Designing a minibinder for repressor protein CI

The target is repressor protein CI, with this sequence: MKEFIGGKDVISRIMEAYGFANRRLLAEHLGMPHSTFGTWAKRGFFPAELVIRCVSETGARLDYVAYGNEPIFDNSDDLKYFHTIKLESGKSFIVENKPFLLPYLPNLDSRESYDKVFRIDEDNHTYFATSDYGNLVDGEYFVIVENSHLIRYITVLPAGKIRVDGGKFSFECELSDIDVVGKVILKMEKM

The starting binder has this sequence: ERVDIPEAFPSFSGFFDALLEYLERGGTPDDFPSVVPPPEDLNPIEFLVMVSRARRLARRARR

Structure prediction before any mutation:
Amino acid sequence: MKEFIGGKDVISRIMEAYGFANRRLLAEHLGMPHSTFGTWAKRGFFPAELVIRCVSETGARLDYVAYGNEPIFDNSDDLKYFHTIKLESGKSFIVENKPFLLPYLPNLDSRESYDKVFRIDEDNHTYFATSDYGNLVDGEYFVIVENSHLIRYITVLPAGKIRVDGGKFSFECELSDIDVVGKVILKMEKM
Amino acid sequence: ERVDIPEAFPSFSGFFDALLEYLERGGTPDDFPSVVPPPEDLNPIEFLVMVSRARRLARRARR
């Protein structure tokens, strides 16, 4: 068994798990004198009963609260960083990866399917698009038309044609006339 | 005939040419990184753009 290490850090992890901003709030919750935590931190005391209570009440992992091993909760990997472009005046610019919470994206076949998703930031809009969209169906896509990088609505037409909407003018073409990079699966607008 | 990589990705022309040839022979894009490892500085979105461009060019070459 790995040795338990008391002191300030275990108390801080307990506060983190409960979501308390200060030791007074923790003391009130536990029905304990506020000064107790200062004494424990000073002496390097490991409060084993409080660790067990914390895990039981908050759902934080024992391994985190006791030893500091990430993550704090089993579901803490809901945050994913996505490869991101800034879309501006028909051009794409690679920018830093940006985070988003997976529960707010459409459900995909597997966790690995989110590795095919990328983020597109354009003015007041944020889009998430997947390169793994299967057959072309009606919907919004990140496309390249004559070297312009655009978000457009594609409608599948008879005889192998498509209709492209969302610019000043709509047009029809064949799929081989444009580059379809990914299918938009989430569109968000900042108001 | 071969087409240059779009203006956004000129430094990867050799990799793009290999990708285009692979797709013209009917290769599956998801398998290409196992055939020719991508440059380490190639961003995954840049690869997706390259794939989409190469697919379009391969289709036009068959017309």
């Amino acid at each position: 068994m790995k040795e338990f290490i008391g002191g300030k850090d275990v108390i801080s992890r307990i506060m983190e798990a409960y979501g308390f901003a200060n030791r007074r709030l923790l003391a009130e919750h536990l029905g304990m004198p506020h000064s107790t935590f200062g004494t424990w931190a000073k002496r390097g005391f490991f409060p084993a009963e409080l660790v067990i209570r914390c895990v039981s009440e908050t759902g934080a992992r024992l391994d985190y609260v006791a030893y500091g091993n990430e993550p704090i909760f089993d579901n803490s990997d809901d945050l994913k960083y996505f490869h991101t472009i800034k879309l501006e005046s028909g051009k794409s610019f690679i920018v830093e990866n940006k985070p988003f919470l997976l529960p707010y994206l459409p459900n995909l076949d597997s966790r690995e399917s989110y590795d095919k998703v990328f983020r597109i930031d354009e003015d007041n809009h944020t889009y998430f698009a997947t390169s793994d969209y299967g057959n072309l169906v009606d919907g919004e896509y990140f496309v390249i038309v004559e070297n312009s990088h655009l978000i457009r609505y594609i409608t599948v037409l008879p005889a192998g044609k498509i209709r492209v909407d969302g610019g000043k003018f709509s047009f029809e073409c064949e799929l081989s006339d444009i580059d379809v990079v990914g299918k938009v699966i989430l569109k968000m607008e900042k108001m | 005939e071969r087409v240059d990589i779009p203006e956004a990705f000129p430094s990867f022309s050799g990799f793009f040419d290999a990708l285009l040839e692979y797709l013209e022979r009917g290769g599956t894009p998801d398998d290409f990184p196992s055939v020719v490892p991508p440059p380490e500085d190639l961003n995954p979105i840049e690869f997706l753009v390259m794939v989409s461009r190469a697919r379009r060019l391969a289709r036009r070459a068959r017309r």

All structures and binding outcomes described here are computed predictions, not measurements.

1. Q: The binder's V49, in helix 3, rests against the target's I144 and V181. What does V49->L do? A: The variant ranks about the same, so the starting design stays. Leucine keeps the contact with V181 but loses I144. The site seems to accept a slightly larger hydrophobic side chain without gaining from it.

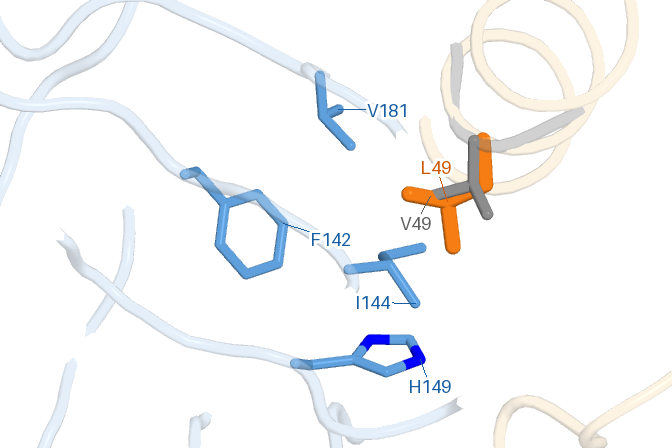
V49->L near the target's F142, I144, H149 and V181, with the old side chain in gray, the new one in orange and target residues in blue. Only one of the repeated predictions is pictured each time, with dashes for its possible hydrogen bonds; the text counts only contacts that most of the models share.

2. Q: The binder's N43, in the loop before helix 3, touches the target's I94. How does N43->H fare? A: It ranks better and is carried forward. Histidine still meets I94 and also reaches the target's H83. Its flat ring probably offers more packing surface than the small amide, while remaining polar.

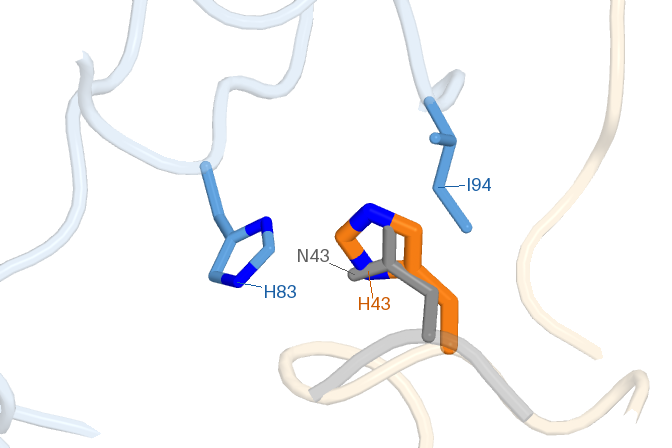
N43->H beside the target's H83 and I94.

3. Q: The binder's R2, in the N-terminal loop, forms a salt bridge with the target's E88 and touches F93. Its S52, in helix 3, lies against the target's D179 and V181. What follows from R2->Y with S52->A? A: The pair is predicted to strengthen binding, and both are kept. Y2 gives up the salt bridge but lies on the target's F93 and V95, A52 keeps serine's partners, and the binder's E1 gains a backbone hydrogen bond to the target's E28. Aromatic packing may help, as may alanine's preference for helices, but the two cannot be separated.

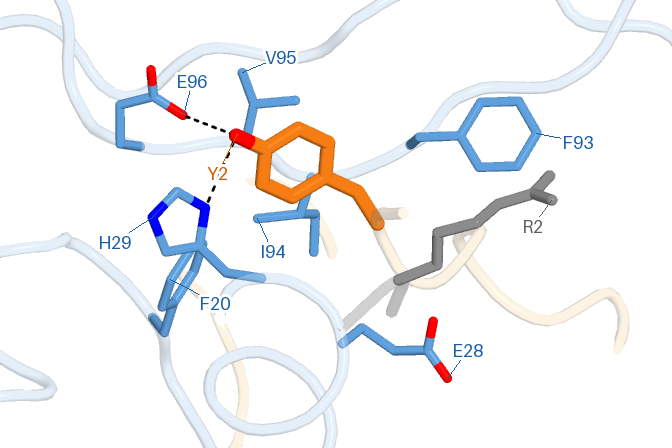
R2->Y among target residues including F93, I94, V95 and E96, with the old binder overlaid on the new pose.

4. Q: In helix 3, the binder's R53 makes a salt bridge with the target's D179. What happens with R53->D? A: The variant ranks far worse and is dropped. Aspartate puts a negative charge close to D179, so an attraction is probably replaced by a repulsion.

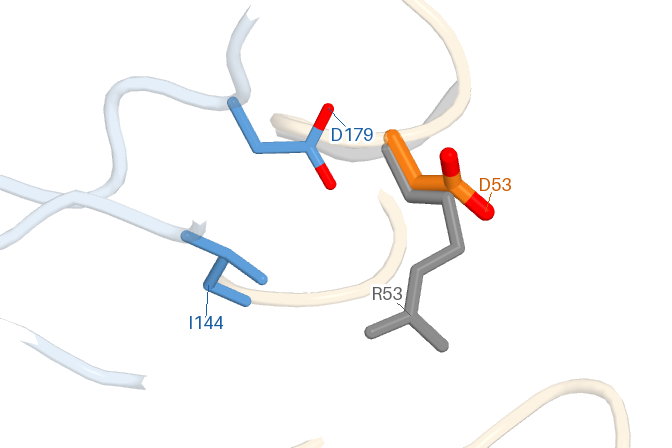
R53->D with the target's I144 and D179.

5. Q: The binder's H43 now hydrogen-bonds to the backbone of the target's G19 and touches F20, A21, H83 and I94, while its R53 pairs with D179. How do H43->V and R53->K do together? A: Predicted binding is much weaker, and neither is kept. The variant cannot be placed reliably on the target, so there are no new contacts to read. Valine lacks histidine's ring and side-chain hydrogen bonding, and lysine keeps the charge but lacks arginine's broad guanidinium group. Either could be responsible.

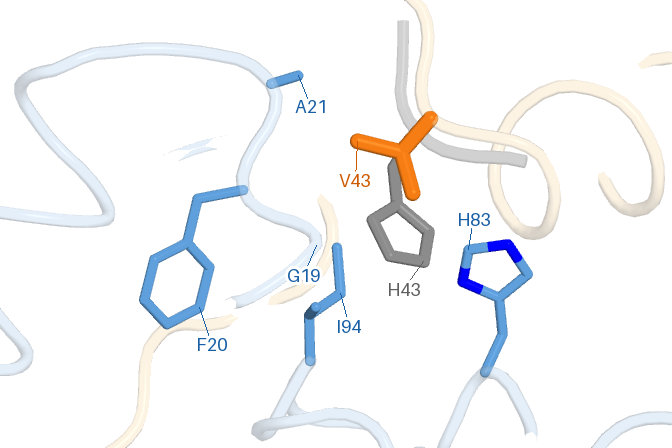
H43->V near the target's G19, F20, A21, H83 and I94.

6. Q: The binder's R56, further along helix 3, lies across the target's S176, D177, I178 and D179, forming a salt bridge with D179. What is the effect of R56->Y? A: It ranks far below the best design so far and is discarded. No dependable binding arrangement emerges. Removing a positive charge from this acidic stretch is a plausible cause, though the ring's shape could also matter.

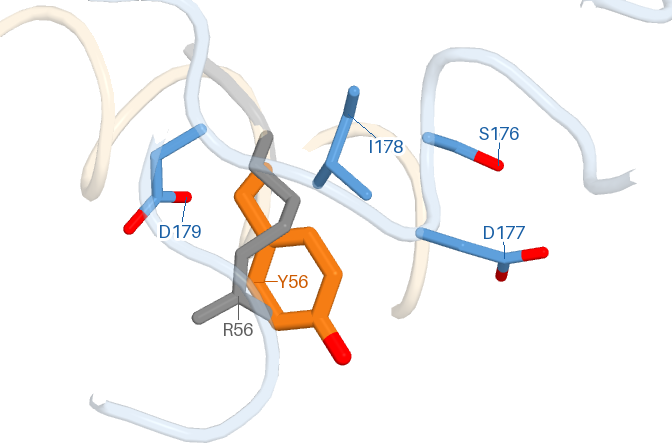
R56->Y by the target's S176 to D179, with the variant overlaid on the earlier design's pose.

7. Q: The binder's P44 begins helix 3 and touches the target's H83. How does P44->S turn out? A: It is predicted to weaken binding greatly, so proline stays. The variant's position on the target is uncertain, leaving no contacts to explain the result. Proline restricts the backbone and suits the start of a helix, so it may hold this end of helix 3 in shape.

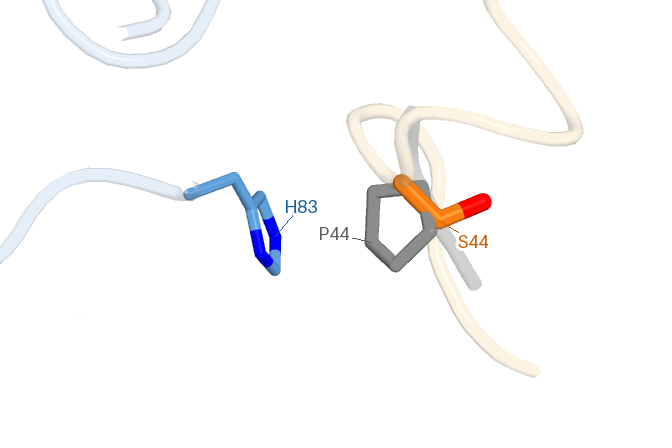
P44->S next to the target's H83.

8. Q: The binder's E7, in helix 1, touches the target's N147, and its loop residue E40 only grazes the target's A21. What comes of E7->I with E40->L? A: The variant ranks worse and is set aside. I7 makes a backbone hydrogen bond with the target's S92 and meets S92, I94 and H149, while L40 remains marginal. The binder's E1 and V3 lose their contacts around the target's L25 and E28. The N-terminal segment appears to shift, but the contacts do not show which substitution costs more.

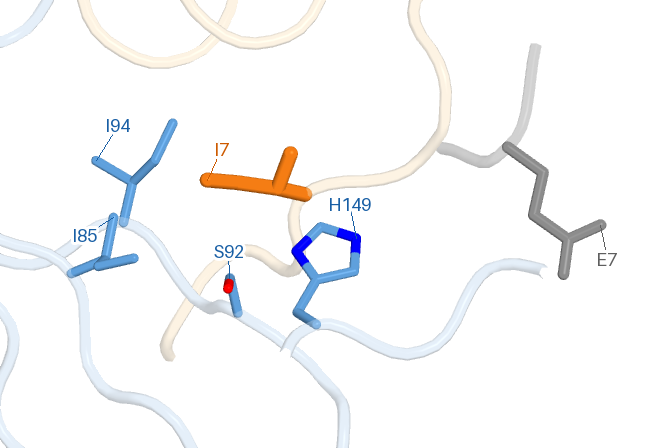
E7->I near the target's I85, S92, I94 and H149, with the old binder overlaid on the new pose.

9. Q: The binder's P6, in helix 1, has no lasting contact with the target. What does P6->E change? A: Predicted binding strengthens, making this the best design so far. E6 touches the target's N147 and H149 and hydrogen-bonds to H149. The binder's I45 also gains contact with the target's I94, and its R53 settles against D179, although its E1 and V3 lose their hold around the target's L25 and E28. Glutamate probably helps by giving a polar patch a hydrogen-bonding partner.

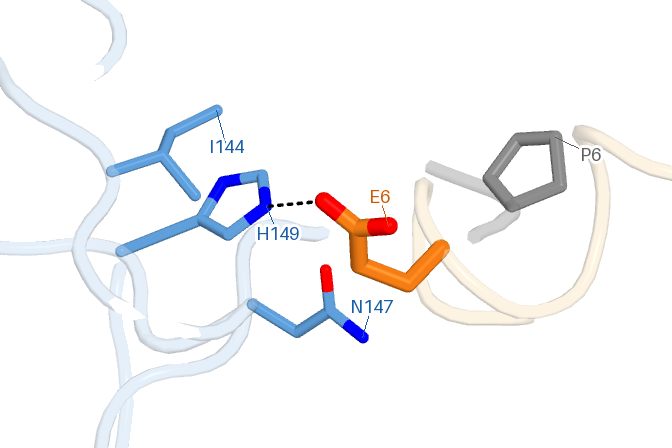
P6->E with the target's I144, N147 and H149.

10. Q: The binder's I5, in helix 1, makes a backbone hydrogen bond with the target's S92 and nestles against S92, I94 and H149. Its L48, in helix 3, touches the target's F118 and S131. How do I5->V and L48->F fare? A: Together they rank worse, and the variant is dropped. V5 has no persistent contact, whereas F48 keeps leucine's partners and adds the target's K116. The binder's E6 loses the target's N147, its I45 loses I94, and its D30 comes near the like-charged D132. The lost anchor at position 5 is the likelier cause, though this variant does not isolate it.

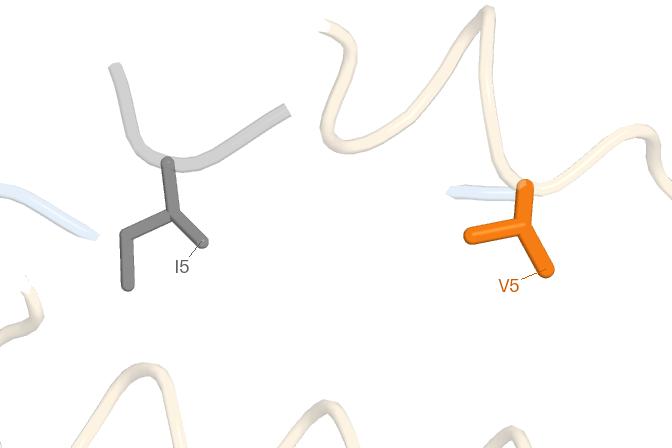
I5->V with the old binder overlaid on the new pose and no target residue close enough to draw.

11. Q: The binder's R53 and R56 both form salt bridges with the target's D179, and R56 also covers S176 to I178. What happens with R53->H and R56->E? A: The variant ranks far worse, so both arginines stay. H53 hydrogen-bonds to D179, and E56 touches S176 and D179, but both salt bridges are gone. A mostly neutral histidine and a negative glutamate are probably a poor match for this acidic surface.

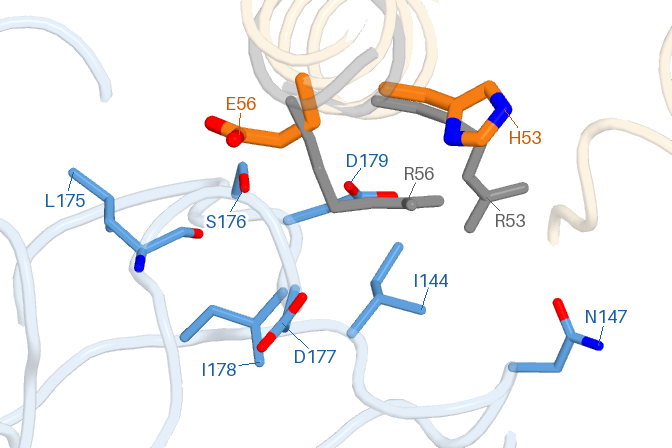
R53->H and R56->E facing the target's I144, N147 and L175 to D179.

12. Q: The binder's terminal E1 makes no consistent target contact, and its L48 touches the target's F118 and S131. What is the result of E1->Q with L48->F? A: This pairing ranks better, and both substitutions carry forward. Q1 just brushes the target's E28, and F48 again reaches K116 as well as F118 and S131. The larger ring may cover this patch more fully, and removing a negative charge near E28 could also help. Since F48 appears in both variants, suspicion in variant 10 falls further on I5->V.

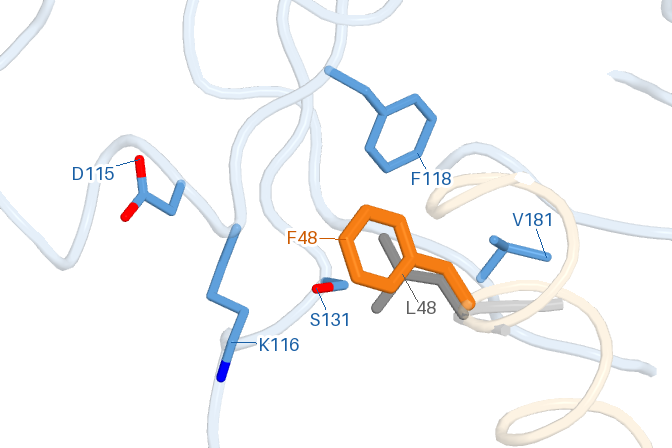
L48->F among the target's D115, K116, F118, S131 and V181.

13. Q: The binder's I45, in helix 3, sits against the target's H83, T84, I85 and F118. How does I45->M do? A: It is predicted to weaken binding and is not kept. Methionine loses T84, the binder's Y2 loses the target's I94 and E96, and its E6 loses N147. Branched, compact isoleucine likely fits this site better than a long flexible chain.

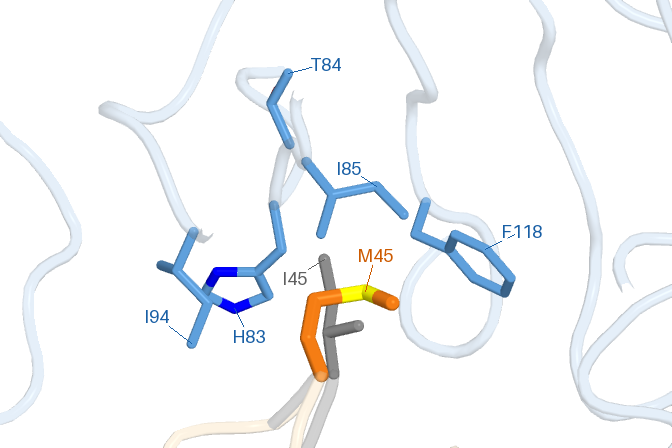
I45->M against the target's H83, T84, I85, I94 and F118.

14. Q: The binder's Y2 lies along the target's F93, I94 and V95 and hydrogen-bonds to E96. What does Y2->E do? A: The variant ranks worse, and tyrosine stays. E2 touches only F93. The binder's Q1 and V3 form backbone hydrogen bonds with the target's I94 and S92 respectively, while its I5 loses S92 and its D4 loses F93. The segment seems to slide along the target's strand, and displacing I5 may be part of the cost.

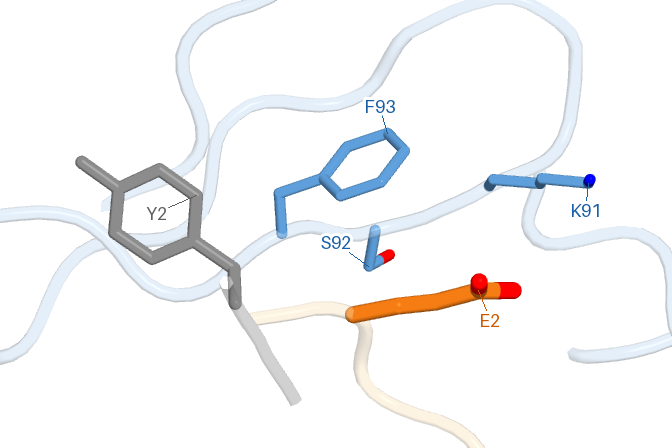
Y2->E near the target's K91, S92 and F93, with the old binder overlaid on the new pose.

15. Q: The binder's R56 still spans the target's S176 to D179, with a salt bridge to D179. How does R56->F fare? A: Predicted binding falls sharply, and arginine is retained. Phenylalanine touches the same stretch but cannot form the salt bridge, and the binder's Y2 and E6 lose contacts too. Together with the tyrosine and glutamate variants, this suggests that position 56 needs its positive charge more than mere coverage.

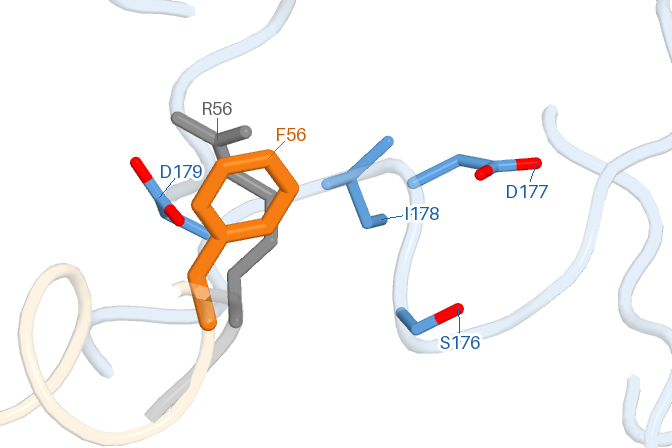
R56->F over the target's S176, D177, I178 and D179.

16. Q: The binder's V35, in helix 2, has no regular target contact, and its terminal R63 forms a salt bridge with the target's E174. What follows from V35->Q and R63->Q? A: The ranking is essentially unchanged, and the best design so far stands. Q35 also stays off the target, while Q63 hydrogen-bonds to E174 and S176. These bonds may make up for the salt bridge, or this peripheral contact may matter little.

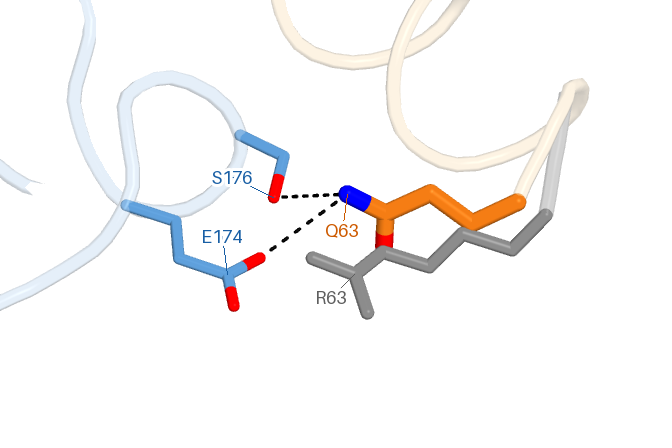
R63->Q beside the target's E174 and S176.

17. Q: The binder's Y2 contacts the target's F93 to E96, its A18 in helix 1 has no stable contact, and its E46 in helix 3 touches the target's I94. How do Y2->E, A18->R and E46->L do together? A: The variant ranks better, and all three are carried forward. This time E2 forms a salt bridge with the target's K86 and touches F93 and V95, while neither R18 nor L46 holds a steady contact. Because Y2->E alone ranked worse, the gain seems to depend on one or both companions, perhaps through the binder's own fold or charge. The contacts do not reveal how.

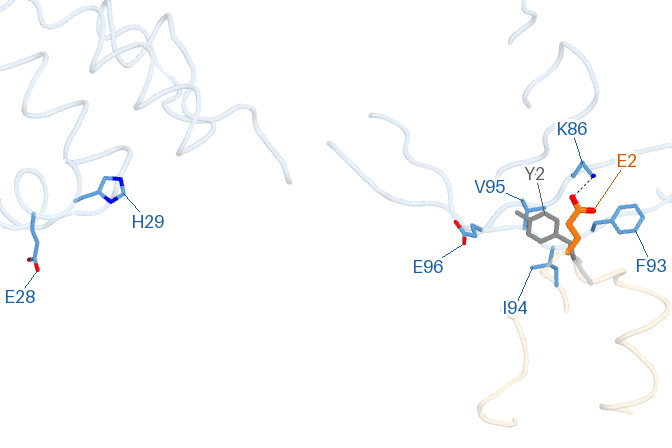
Y2->E among target residues including K86, F93, I94, V95 and E96.

18. Q: The binder's A52, in helix 3, lies against the target's D179, V180 and V181. What is the effect of A52->W? A: It ranks worse, so alanine stays. Tryptophan hydrogen-bonds to the backbone of the target's S131 and V181 and touches Y133, V180 and V181. However, it loses D179, and the binder's R59 loses the target's L175. Despite its new contacts, the bulky ring may keep helix 3 from seating closely.

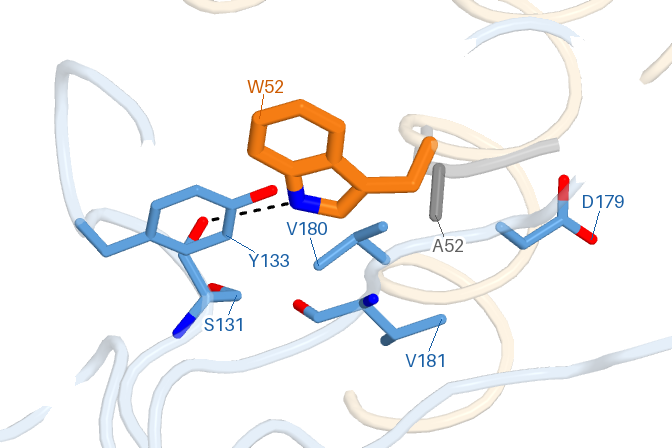
A52->W with the target's S131, Y133, D179, V180 and V181.

The best design overall is variant 17, which ranks far better than the start and has a confidently predicted interface. It carries E1->Q, R2->E, P6->E, A18->R, N43->H, E46->L, L48->F and S52->A.

Its sequence is: QEVDIEEAFPSFSGFFDRLLEYLERGGTPDDFPSVVPPPEDLHPILFFVMVARARRLARRARR

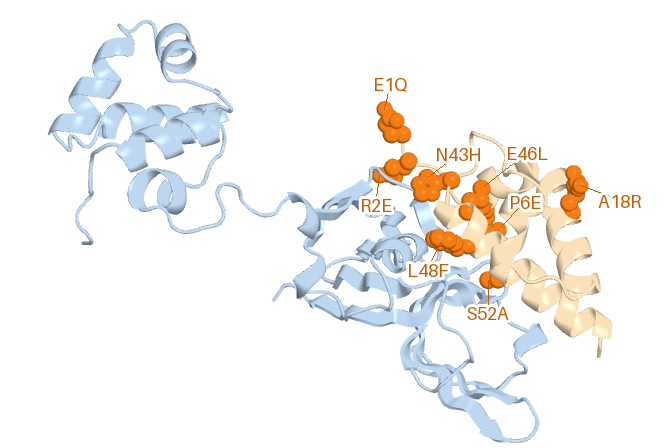
The final complex, with the target in pale blue, the binder in pale orange and side chains that differ from the start as orange spheres.

The predictions favor a binder whose helix 3 combines hydrophobic packing with positive charge. Arginines at binder positions 53 and 56 pair with the target's D179, and every variant that replaces either ranks far worse. The binder's P44 and branched I45 suit the target's H83 region, with H43 reaching H83 and I94. Phenylalanine at 48 fits by the target's F118, although it is never tested alone. Valine or leucine serves at 49, and a small side chain is preferred at 52, both facing the target's V181.

At the binder's N-terminus, the predictions favor I5 anchored on the target's S92, I94 and H149, and a glutamate at 6 to hydrogen-bond with H149. Position 2 depends on context: tyrosine lies along the target's F93 to E96, while glutamate pairing with K86 is favored only alongside R18 and L46. The predictions argue against acidic or aromatic replacements for the arginines facing D179, serine at 44, methionine at 45, tryptophan at 52, and changes that dislodge I5.